Client: An arginine on one helix of my target meets aspartate, leucine, alanine and serine side chains from my antibody Fv. What makes a better binder at this site?

The target is an ANTAR domain-containing protein from Streptomyces: MAEVVELRATNQQLGRAMASRAVIDQARGMVMALALCSSENAWDLLVGVSQHCNIKLRDVAAALVATTKGRTLPEPIRRELRRALRRFHAADRR

The starting Fv is: VH: QITLKESGPTLVKPTQTLTLTCTFSGFSDDPLATNDSWIRQPPGKALEWLALIPLDVGVANNPSLKSRLTVTKDTSKNQVVLTMTNMDPVDTATYYCARADSETERTYWGQGTLVTVSS VL: DIQMTQSPSSLSTSVGDRVTITCRASQGINKYLAWYQQKPGKAPKLLIYEASTLESGVASRFSGSGSGTDFTFTISSLQPEDVATYFCQQNNELPLTFGQGTKLEIK

The two are predicted to dock like this:
Amino acid sequence: MAEVVELRATNQQLGRAMASRAVIDQARGMVMALALCSSENAWDLLVGVSQHCNIKLRDVAAALVATTKGRTLPEPIRRELRRALRRFHAADRR
Amino acid sequence: QITLKESGPTLVKPTQTLTLTCTFSGFSDDPLATNDSWIRQPPGKALEWLALIPLDVGVANNPSLKSRLTVTKDTSKNQVVLTMTNMDPVDTATYYCARADSETERTYWGQGTLVTVSS
Amino acid sequence: DIQMTQSPSSLSTSVGDRVTITCRASQGINKYLAWYQQKPGKAPKLLIYEASTLESGVASRFSGSGSGTDFTFTISSLQPEDVATYFCQQNNELPLTFGQGTKLEIK
């Protein structure tokens, strides 16, 4: 019993980690399309939005991915993403 | 002043390709504020979701339609276009476009266009 | 796919009465449920999203509640202009799916 309970707890932790990476990777793909940028640039954009909003990266990513289910992008994430995209395009033109 | 309008043929023969255009007017030009959709309603039946375009990126299609759907968005024309191949009489329905707009906090629907598929 | 089942399929009642319509999802959808009103020959109109949040400009006599699989839509005092078909819709996961509708009539 104790070994089975421990294995199930470990499996649940691995499942949550994989789901978190999956949602962040999906959000990266969305940002790559929004900004027409590399995967590395999309990562930096997402991290910047997370830092400016003071919202966990996973939650920023989850909000982006939720739009693929017909939900709208909430503030402050929408505002900070818009600002991040504008800065990226301005820097890219230089 | 905000409007959505579906345009395209109202009569299509079996096997033909349907193309419908939704034209948006009066919305802000912030693509991060909007989610656009195509939905249809066969006469006397439930609504069926066809496709979703989140934030001006990508398309999610209803898998039951087996890649018969192509949806494109042209922000410069304020248009979303639905193309559906190999039309069949069971595809007879009123076709709607819709936009959820987080800036106005409202969801807007076009008036709909009835598309009849028959010989 | 998530099936949405509404009850009742039709309802006839009097002006001023309280109306209750239920919607059941075949699996948990959190609070990601919307209620629509559709009058004959017209496009659906969104009334409620996220189970209980009123859309801007919607009359306060409309309300919704529930989470998980069981949801309720209520009209506190039926008005003549509320004659319509009402649909629930989930947006927890794709494909987005609608209930079959409840036709509301006045006696």

Consultant: That is target Arg78, numbering sequentially along each chain. Every structure and binding effect here is inferred by computation, not observed. The site includes a hydrophobic helical patch around target Leu34, Leu81 and Leu85, and a stretch from Thr67 to Leu73 where a helix runs into a loop.

Client: Heavy-chain Leu32 lies against target Leu34, Arg78, Leu81, Arg82 and Leu85, while light-chain Asn91 hydrogen-bonds through its backbone to target Arg71. What happens to binding with Leu32 to Trp plus Asn91 to Val?

Consultant: It likely drops sharply, so the starting design remains the running best. No reliable pose emerges. Tryptophan may be too bulky for the leucine's niche, but either replacement could be responsible.

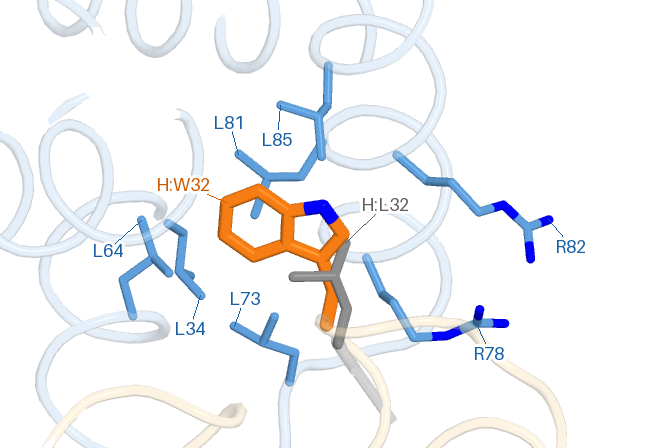
Heavy-chain Leu32 to Trp, with the old side chain gray, the new one orange, and target residues including Leu34, Arg78 and Leu81 blue. Dashes in these pictures mark polar contacts in a single prediction; the text goes by what most predictions agree on, which may be fewer bonds.

Client: Heavy-chain Leu55 rests on target Thr67 and Leu73. Does Leu55 to His reduce affinity?

Consultant: Yes, predicted affinity decreases, and leucine stays. Histidine touches and hydrogen-bonds to Thr67 but loses Leu73, while the backbone of light-chain Asn92 gains a hydrogen bond to target Arg71. These polar gains apparently cannot repay the lost hydrophobic packing.

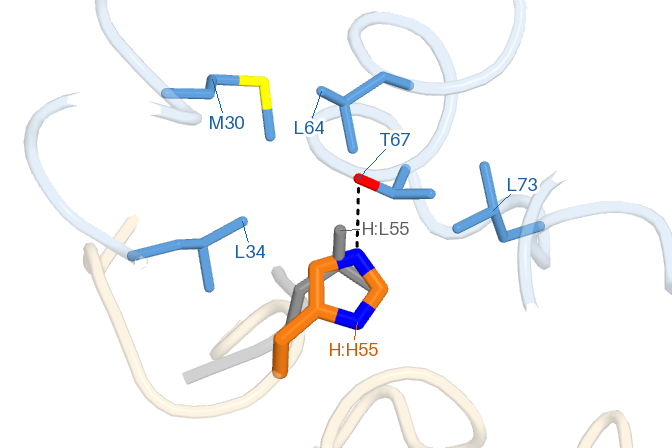
Heavy-chain Leu55 to His near target Thr67 and Leu73.

Client: Could heavy-chain Leu55 to Tyr, at that same contact with Thr67 and Leu73, cost the binder some grip?

Consultant: Yes, the modelled grip loosens greatly, and the mutant is dropped. Its placement is uncertain, but a large, rigid ring with a hydroxyl may fit this mostly nonpolar spot poorly.

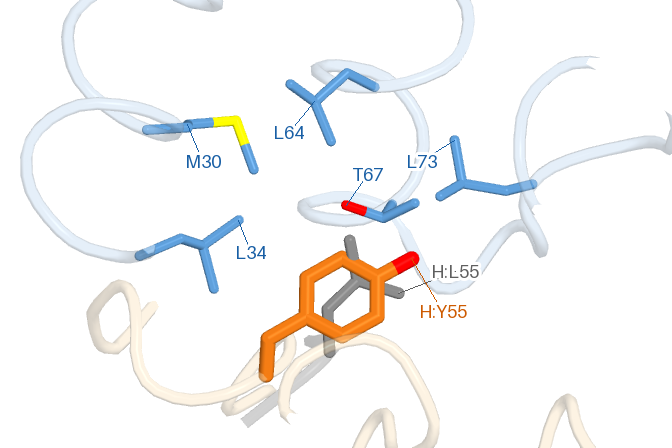
Heavy-chain Leu55 to Tyr near target Leu34, Thr67 and Leu73.

Client: What happens to binding with heavy-chain Leu55 to Glu, again replacing the side chain on Thr67 and Leu73?

Consultant: It likely falls steeply, so Leu55 is retained. There is no dependable pose, though burying a charge here would probably be costly. Histidine, tyrosine and glutamate together suggest a preference for an aliphatic side chain.

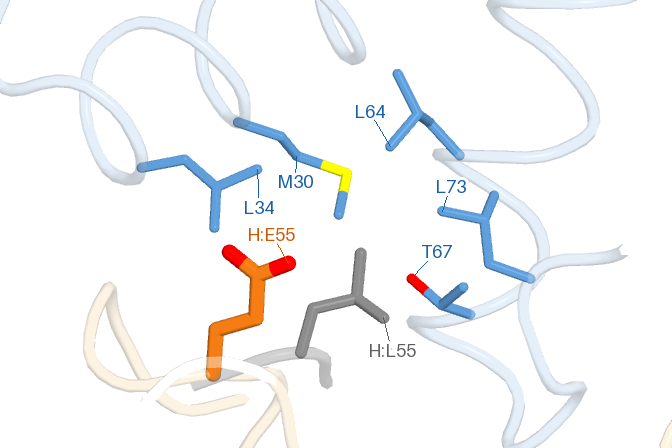
Heavy-chain Leu55 to Glu, laid onto the earlier design's pose near target Leu34, Thr67 and Leu73.

Client: Heavy-chain Leu52 lies along target Thr68, Lys69 and Gly70. Does Leu52 to Lys reduce affinity?

Consultant: Yes, computed affinity decreases, and the running best stands. Lysine still reaches Lys69 and Gly70 but gives up Thr68. That loss, and a positive charge beside Lys69, may account for the decline.

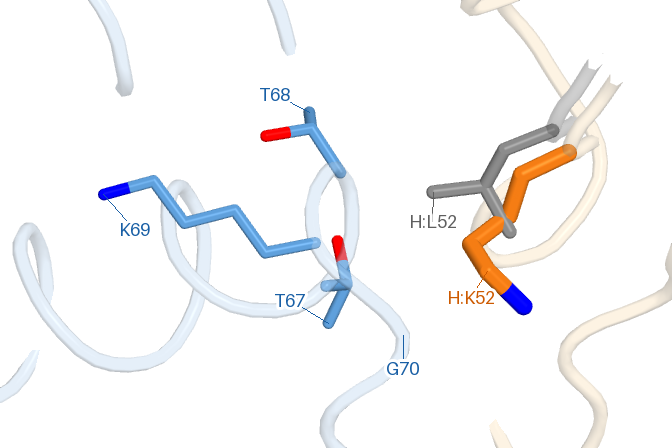
Heavy-chain Leu52 to Lys beside target Thr68, Lys69 and Gly70.

Client: Heavy-chain Pro54 sits against target Thr67 and Thr68, and light-chain Leu94 against target Lys69. Could Pro54 to Ala plus Leu94 to Ala cost some grip?

Consultant: No, the predicted grip tightens, and both enter the running best. Ala54 keeps both threonines, while Ala94 only grazes Lys69. Heavy-chain Ala33, Leu52 and Leu55 lose their packing with target Arg78, Gly70 and Leu73, respectively, so the contacts do not explain the gain. Smaller side chains may relieve strain, but neither replacement can be credited alone.

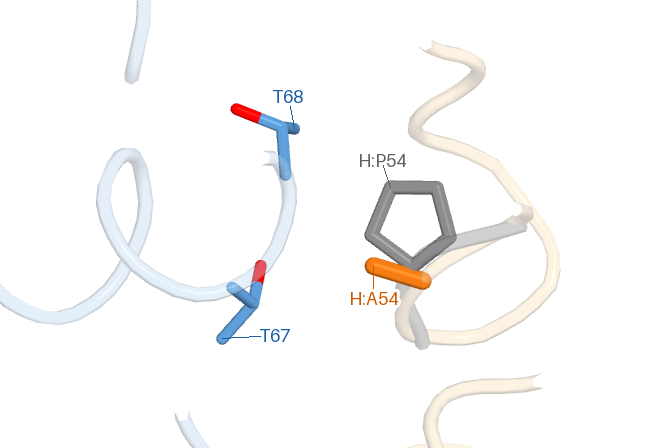
Heavy-chain Pro54 to Ala beside target Thr67 and Thr68.

Client: Heavy-chain Ala60 just brushes target Thr68, as light-chain Ala94 does Lys69. What happens to binding with Ala60 to Val plus Ala94 to Val?

Consultant: It likely goes far down, and both alanines stay. The complex cannot be placed with confidence. Branched side chains might crowd either position.

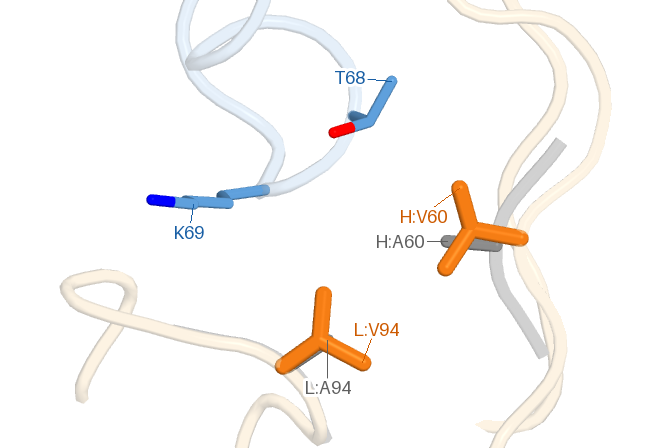
Light-chain Ala94 to Val and heavy-chain Ala60 to Val, laid onto the earlier design's pose near target Thr68 and Lys69.

Client: Light-chain Glu55 has no lasting target contact, and light-chain Glu93 hardly reaches target Lys69. Does Glu55 to Gln plus Glu93 to Asp reduce affinity?

Consultant: No, predicted affinity increases, and both carry forward. Asp93 forms a salt bridge with Lys69, while Gln55 still makes no consistent contact. The shorter acid may position its charge better, although its effect is not separated from that of Gln55.

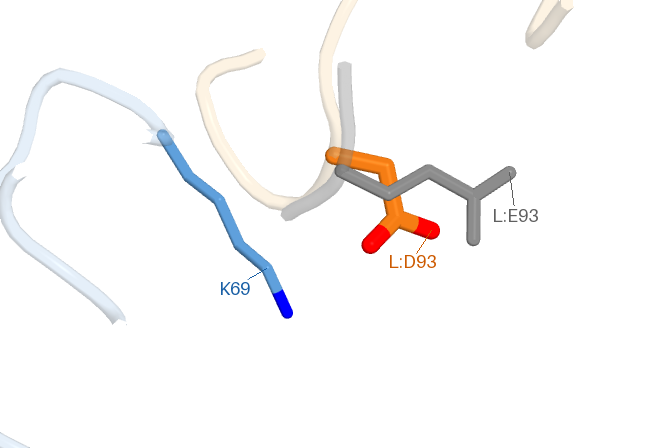
Light-chain Glu93 to Asp beside target Lys69.

Client: Could heavy-chain Ala60 to Val alone, at its glancing contact with target Thr68, cost some grip?

Consultant: Yes, the grip is expected to loosen greatly, so alanine remains. Again no trustworthy pose appears. This replacement suffices for a large predicted loss without light-chain Val94, perhaps because there is little room beside Thr68.

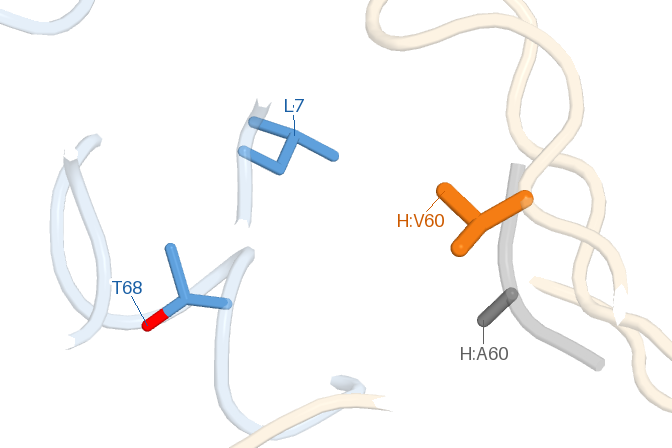
Heavy-chain Ala60 to Val with target Leu7 and Thr68.

Client: In the running best, heavy-chain Glu103 forms a salt bridge with target Arg82. What happens to binding in the Glu103 to Ser mutant?

Consultant: It likely stays about level, and the replacement is not adopted. Serine loses the bridge and only skims target Arg78, while heavy-chain Ala33 regains packing on Arg78. The bridge may be worth little, as is common when water competes for the charges.

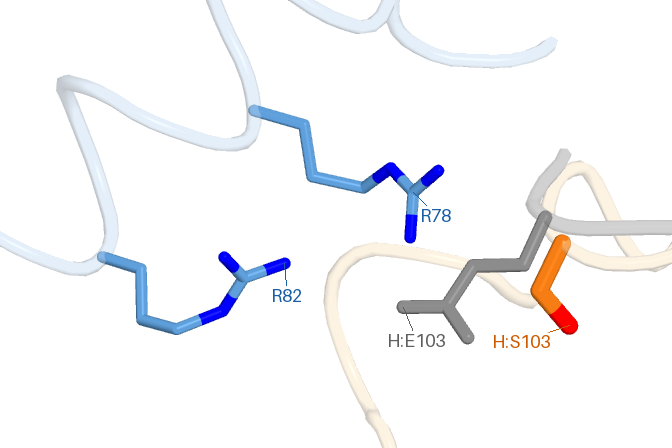
Heavy-chain Glu103 to Ser near target Arg78 and Arg82.

Client: Heavy-chain Leu32 still nestles among target Leu34, Arg78, Leu81, Arg82 and Leu85, and the backbone of light-chain Asn91 bonds to target Arg71. Does Leu32 to Phe plus Asn91 to Phe reduce affinity?

Consultant: Yes, modelled affinity decreases sharply, and neither is kept. Yet Phe32 retains the same neighbours, and Phe91 keeps the bond while adding packing on Arg71. Heavy-chain Asn35 also gains a hydrogen bond to the backbone of target Gly70, and heavy-chain Ala60 settles against target Thr68. These contacts leave the loss unexplained, though either ring might introduce strain.

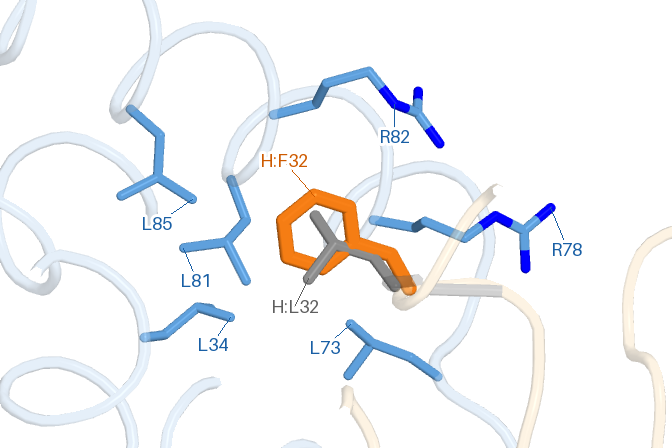
Heavy-chain Leu32 to Phe among target Leu34, Arg78, Leu81, Arg82 and Leu85.

Client: Heavy-chain Gly58 makes only faint contact with target Met30 and Thr68. Could Gly58 to Ile cost some grip?

Consultant: No, the computed grip tightens, and Ile58 joins the running best. It packs against Met30, plausibly covering hydrophobic surface that glycine leaves open. Heavy-chain Ala33 and Asn35 gain packing with target Arg78 and Gly70, respectively. Meanwhile heavy-chain Leu55 loses target Thr67, heavy-chain Val57 loses target Ala33, and light-chain Asn92 loses its backbone bond to target Arg71.

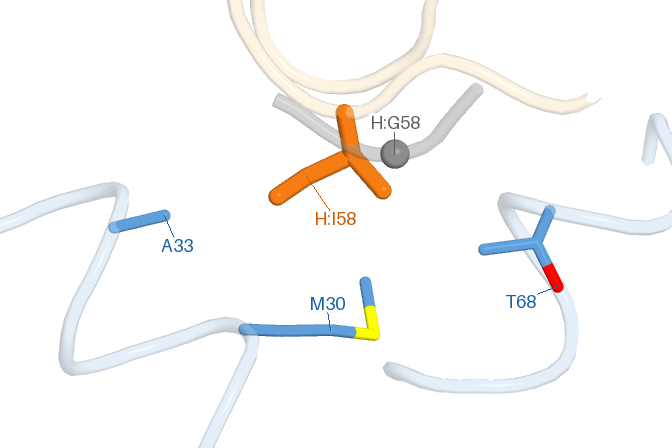
Heavy-chain Gly58 to Ile near target Met30, Ala33 and Thr68.

Client: Heavy-chain Ala33 leans on target Arg78, and light-chain Leu96 on target Lys69. What happens to binding with Ala33 to Asp plus Leu96 to Phe?

Consultant: It likely falls a long way, and the pair is discarded. Asp33 forms salt bridges with target Arg78 and Arg82, Phe96 stays against Lys69, and light-chain Asn91 and Asn92 gain hydrogen bonds to that lysine. However, heavy-chain Asp30 loses its bridge to Arg78, and heavy-chain Ser102 trades its hydrogen bond to Arg78 for packing. The new acid may displace the arginine's existing partners, though the larger Phe96 could also be responsible.

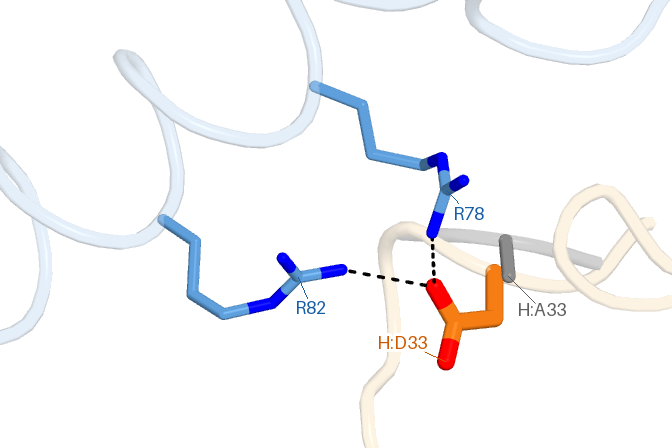
Heavy-chain Ala33 to Asp beside target Arg78 and Arg82.

Client: Heavy-chain Glu103 now bridges to target Arg78, and light-chain Asn92 lightly touches target Lys69 and Arg71. Does Glu103 to Ser plus Asn92 to Asp reduce affinity?

Consultant: No, predicted affinity seems steady, leaving the running best unchanged. Ser103 merely brushes Arg78, and Asp92 remains at the fringe of Lys69 and Arg71. Neither charge appears decisive, unless their effects cancel.

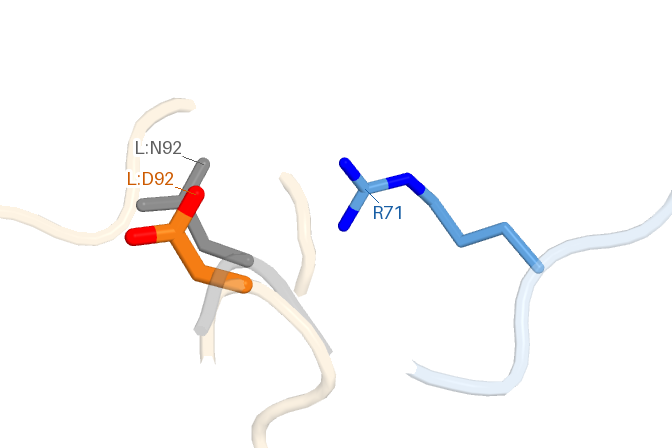
Light-chain Asn92 to Asp beside target Arg71.

Client: Heavy-chain Asp56 has no stable target contact. Could Asp56 to Gly, together with light-chain Asn92 to Asp at the edge of Lys69 and Arg71, cost some grip?

Consultant: No, the expected grip stays about as before, and neither carries forward. Gly56 also lacks a steady partner and Asp92 stays marginal, although heavy-chain Leu55 regains target Thr67 and Leu73. Simply placing an acid near basic residues seems insufficient.

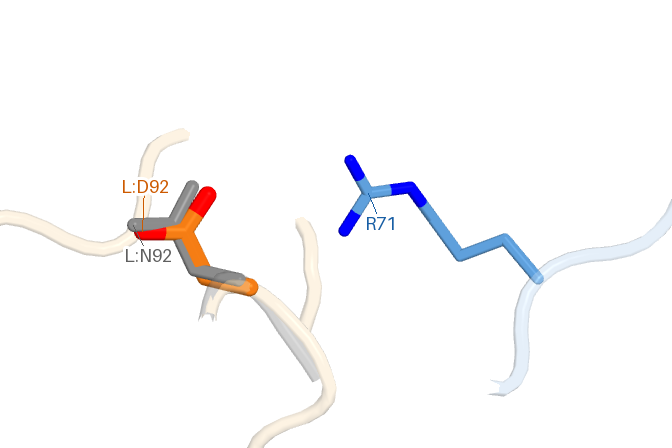
Light-chain Asn92 to Asp with target Arg71.

Client: Which design is best overall?

Consultant: The one combining heavy-chain Pro54 to Ala and Gly58 to Ile with light-chain Glu55 to Gln, Glu93 to Asp and Leu94 to Ala. It is predicted to bind far better than the start, with a confidently modelled interface.

Its sequence is: VH: QITLKESGPTLVKPTQTLTLTCTFSGFSDDPLATNDSWIRQPPGKALEWLALIALDVIVANNPSLKSRLTVTKDTSKNQVVLTMTNMDPVDTATYYCARADSETERTYWGQGTLVTVSS VL: DIQMTQSPSSLSTSVGDRVTITCRASQGINKYLAWYQQKPGKAPKLLIYEASTLQSGVASRFSGSGSGTDFTFTISSLQPEDVATYFCQQNNDAPLTFGQGTKLEIK

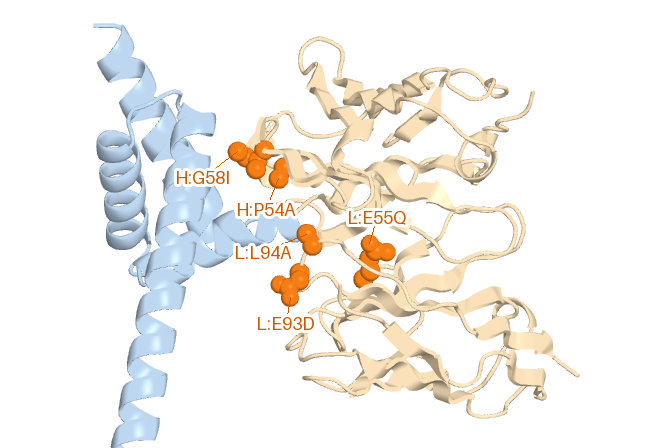
The whole final complex, with the target pale blue, the binder pale orange and side chains that differ from the start as orange spheres.

Client: What does this target want from a binder?

Consultant: The predictions favor aliphatic side chains on its helices: heavy-chain Leu32 against target Arg78, Leu81, Arg82 and Leu85, heavy-chain Leu55 and Val57 on target Leu34, and heavy-chain Ile58 on target Met30. The favored design pairs heavy-chain Asp30 with Arg78 and Arg82 and hydrogen-bonds heavy-chain Ser102 to Arg78, while heavy-chain Glu103 looks dispensable.

Around the target loop, heavy-chain Asn35 bonds to the backbone of Thr67 and Arg71, heavy-chain Leu52 and light-chain Leu96 flank Lys69, and light-chain Tyr32 and Asn91 hold Arg71. Alanines at heavy-chain 54 and light-chain 94 are favored as a pair. So are light-chain Gln55 and Asp93, although the Asp93 bridge is not among the final contacts.

The predictions argue against valine at heavy-chain 60, lysine at heavy-chain 52, and polar or aromatic residues at heavy-chain 55. Aromatics at heavy-chain 32, hydrophobic replacements at light-chain 91, aspartate at heavy-chain 33 and phenylalanine at light-chain 96 are suspect, but only from paired replacements. A close fit appears to matter more here than extra contacts.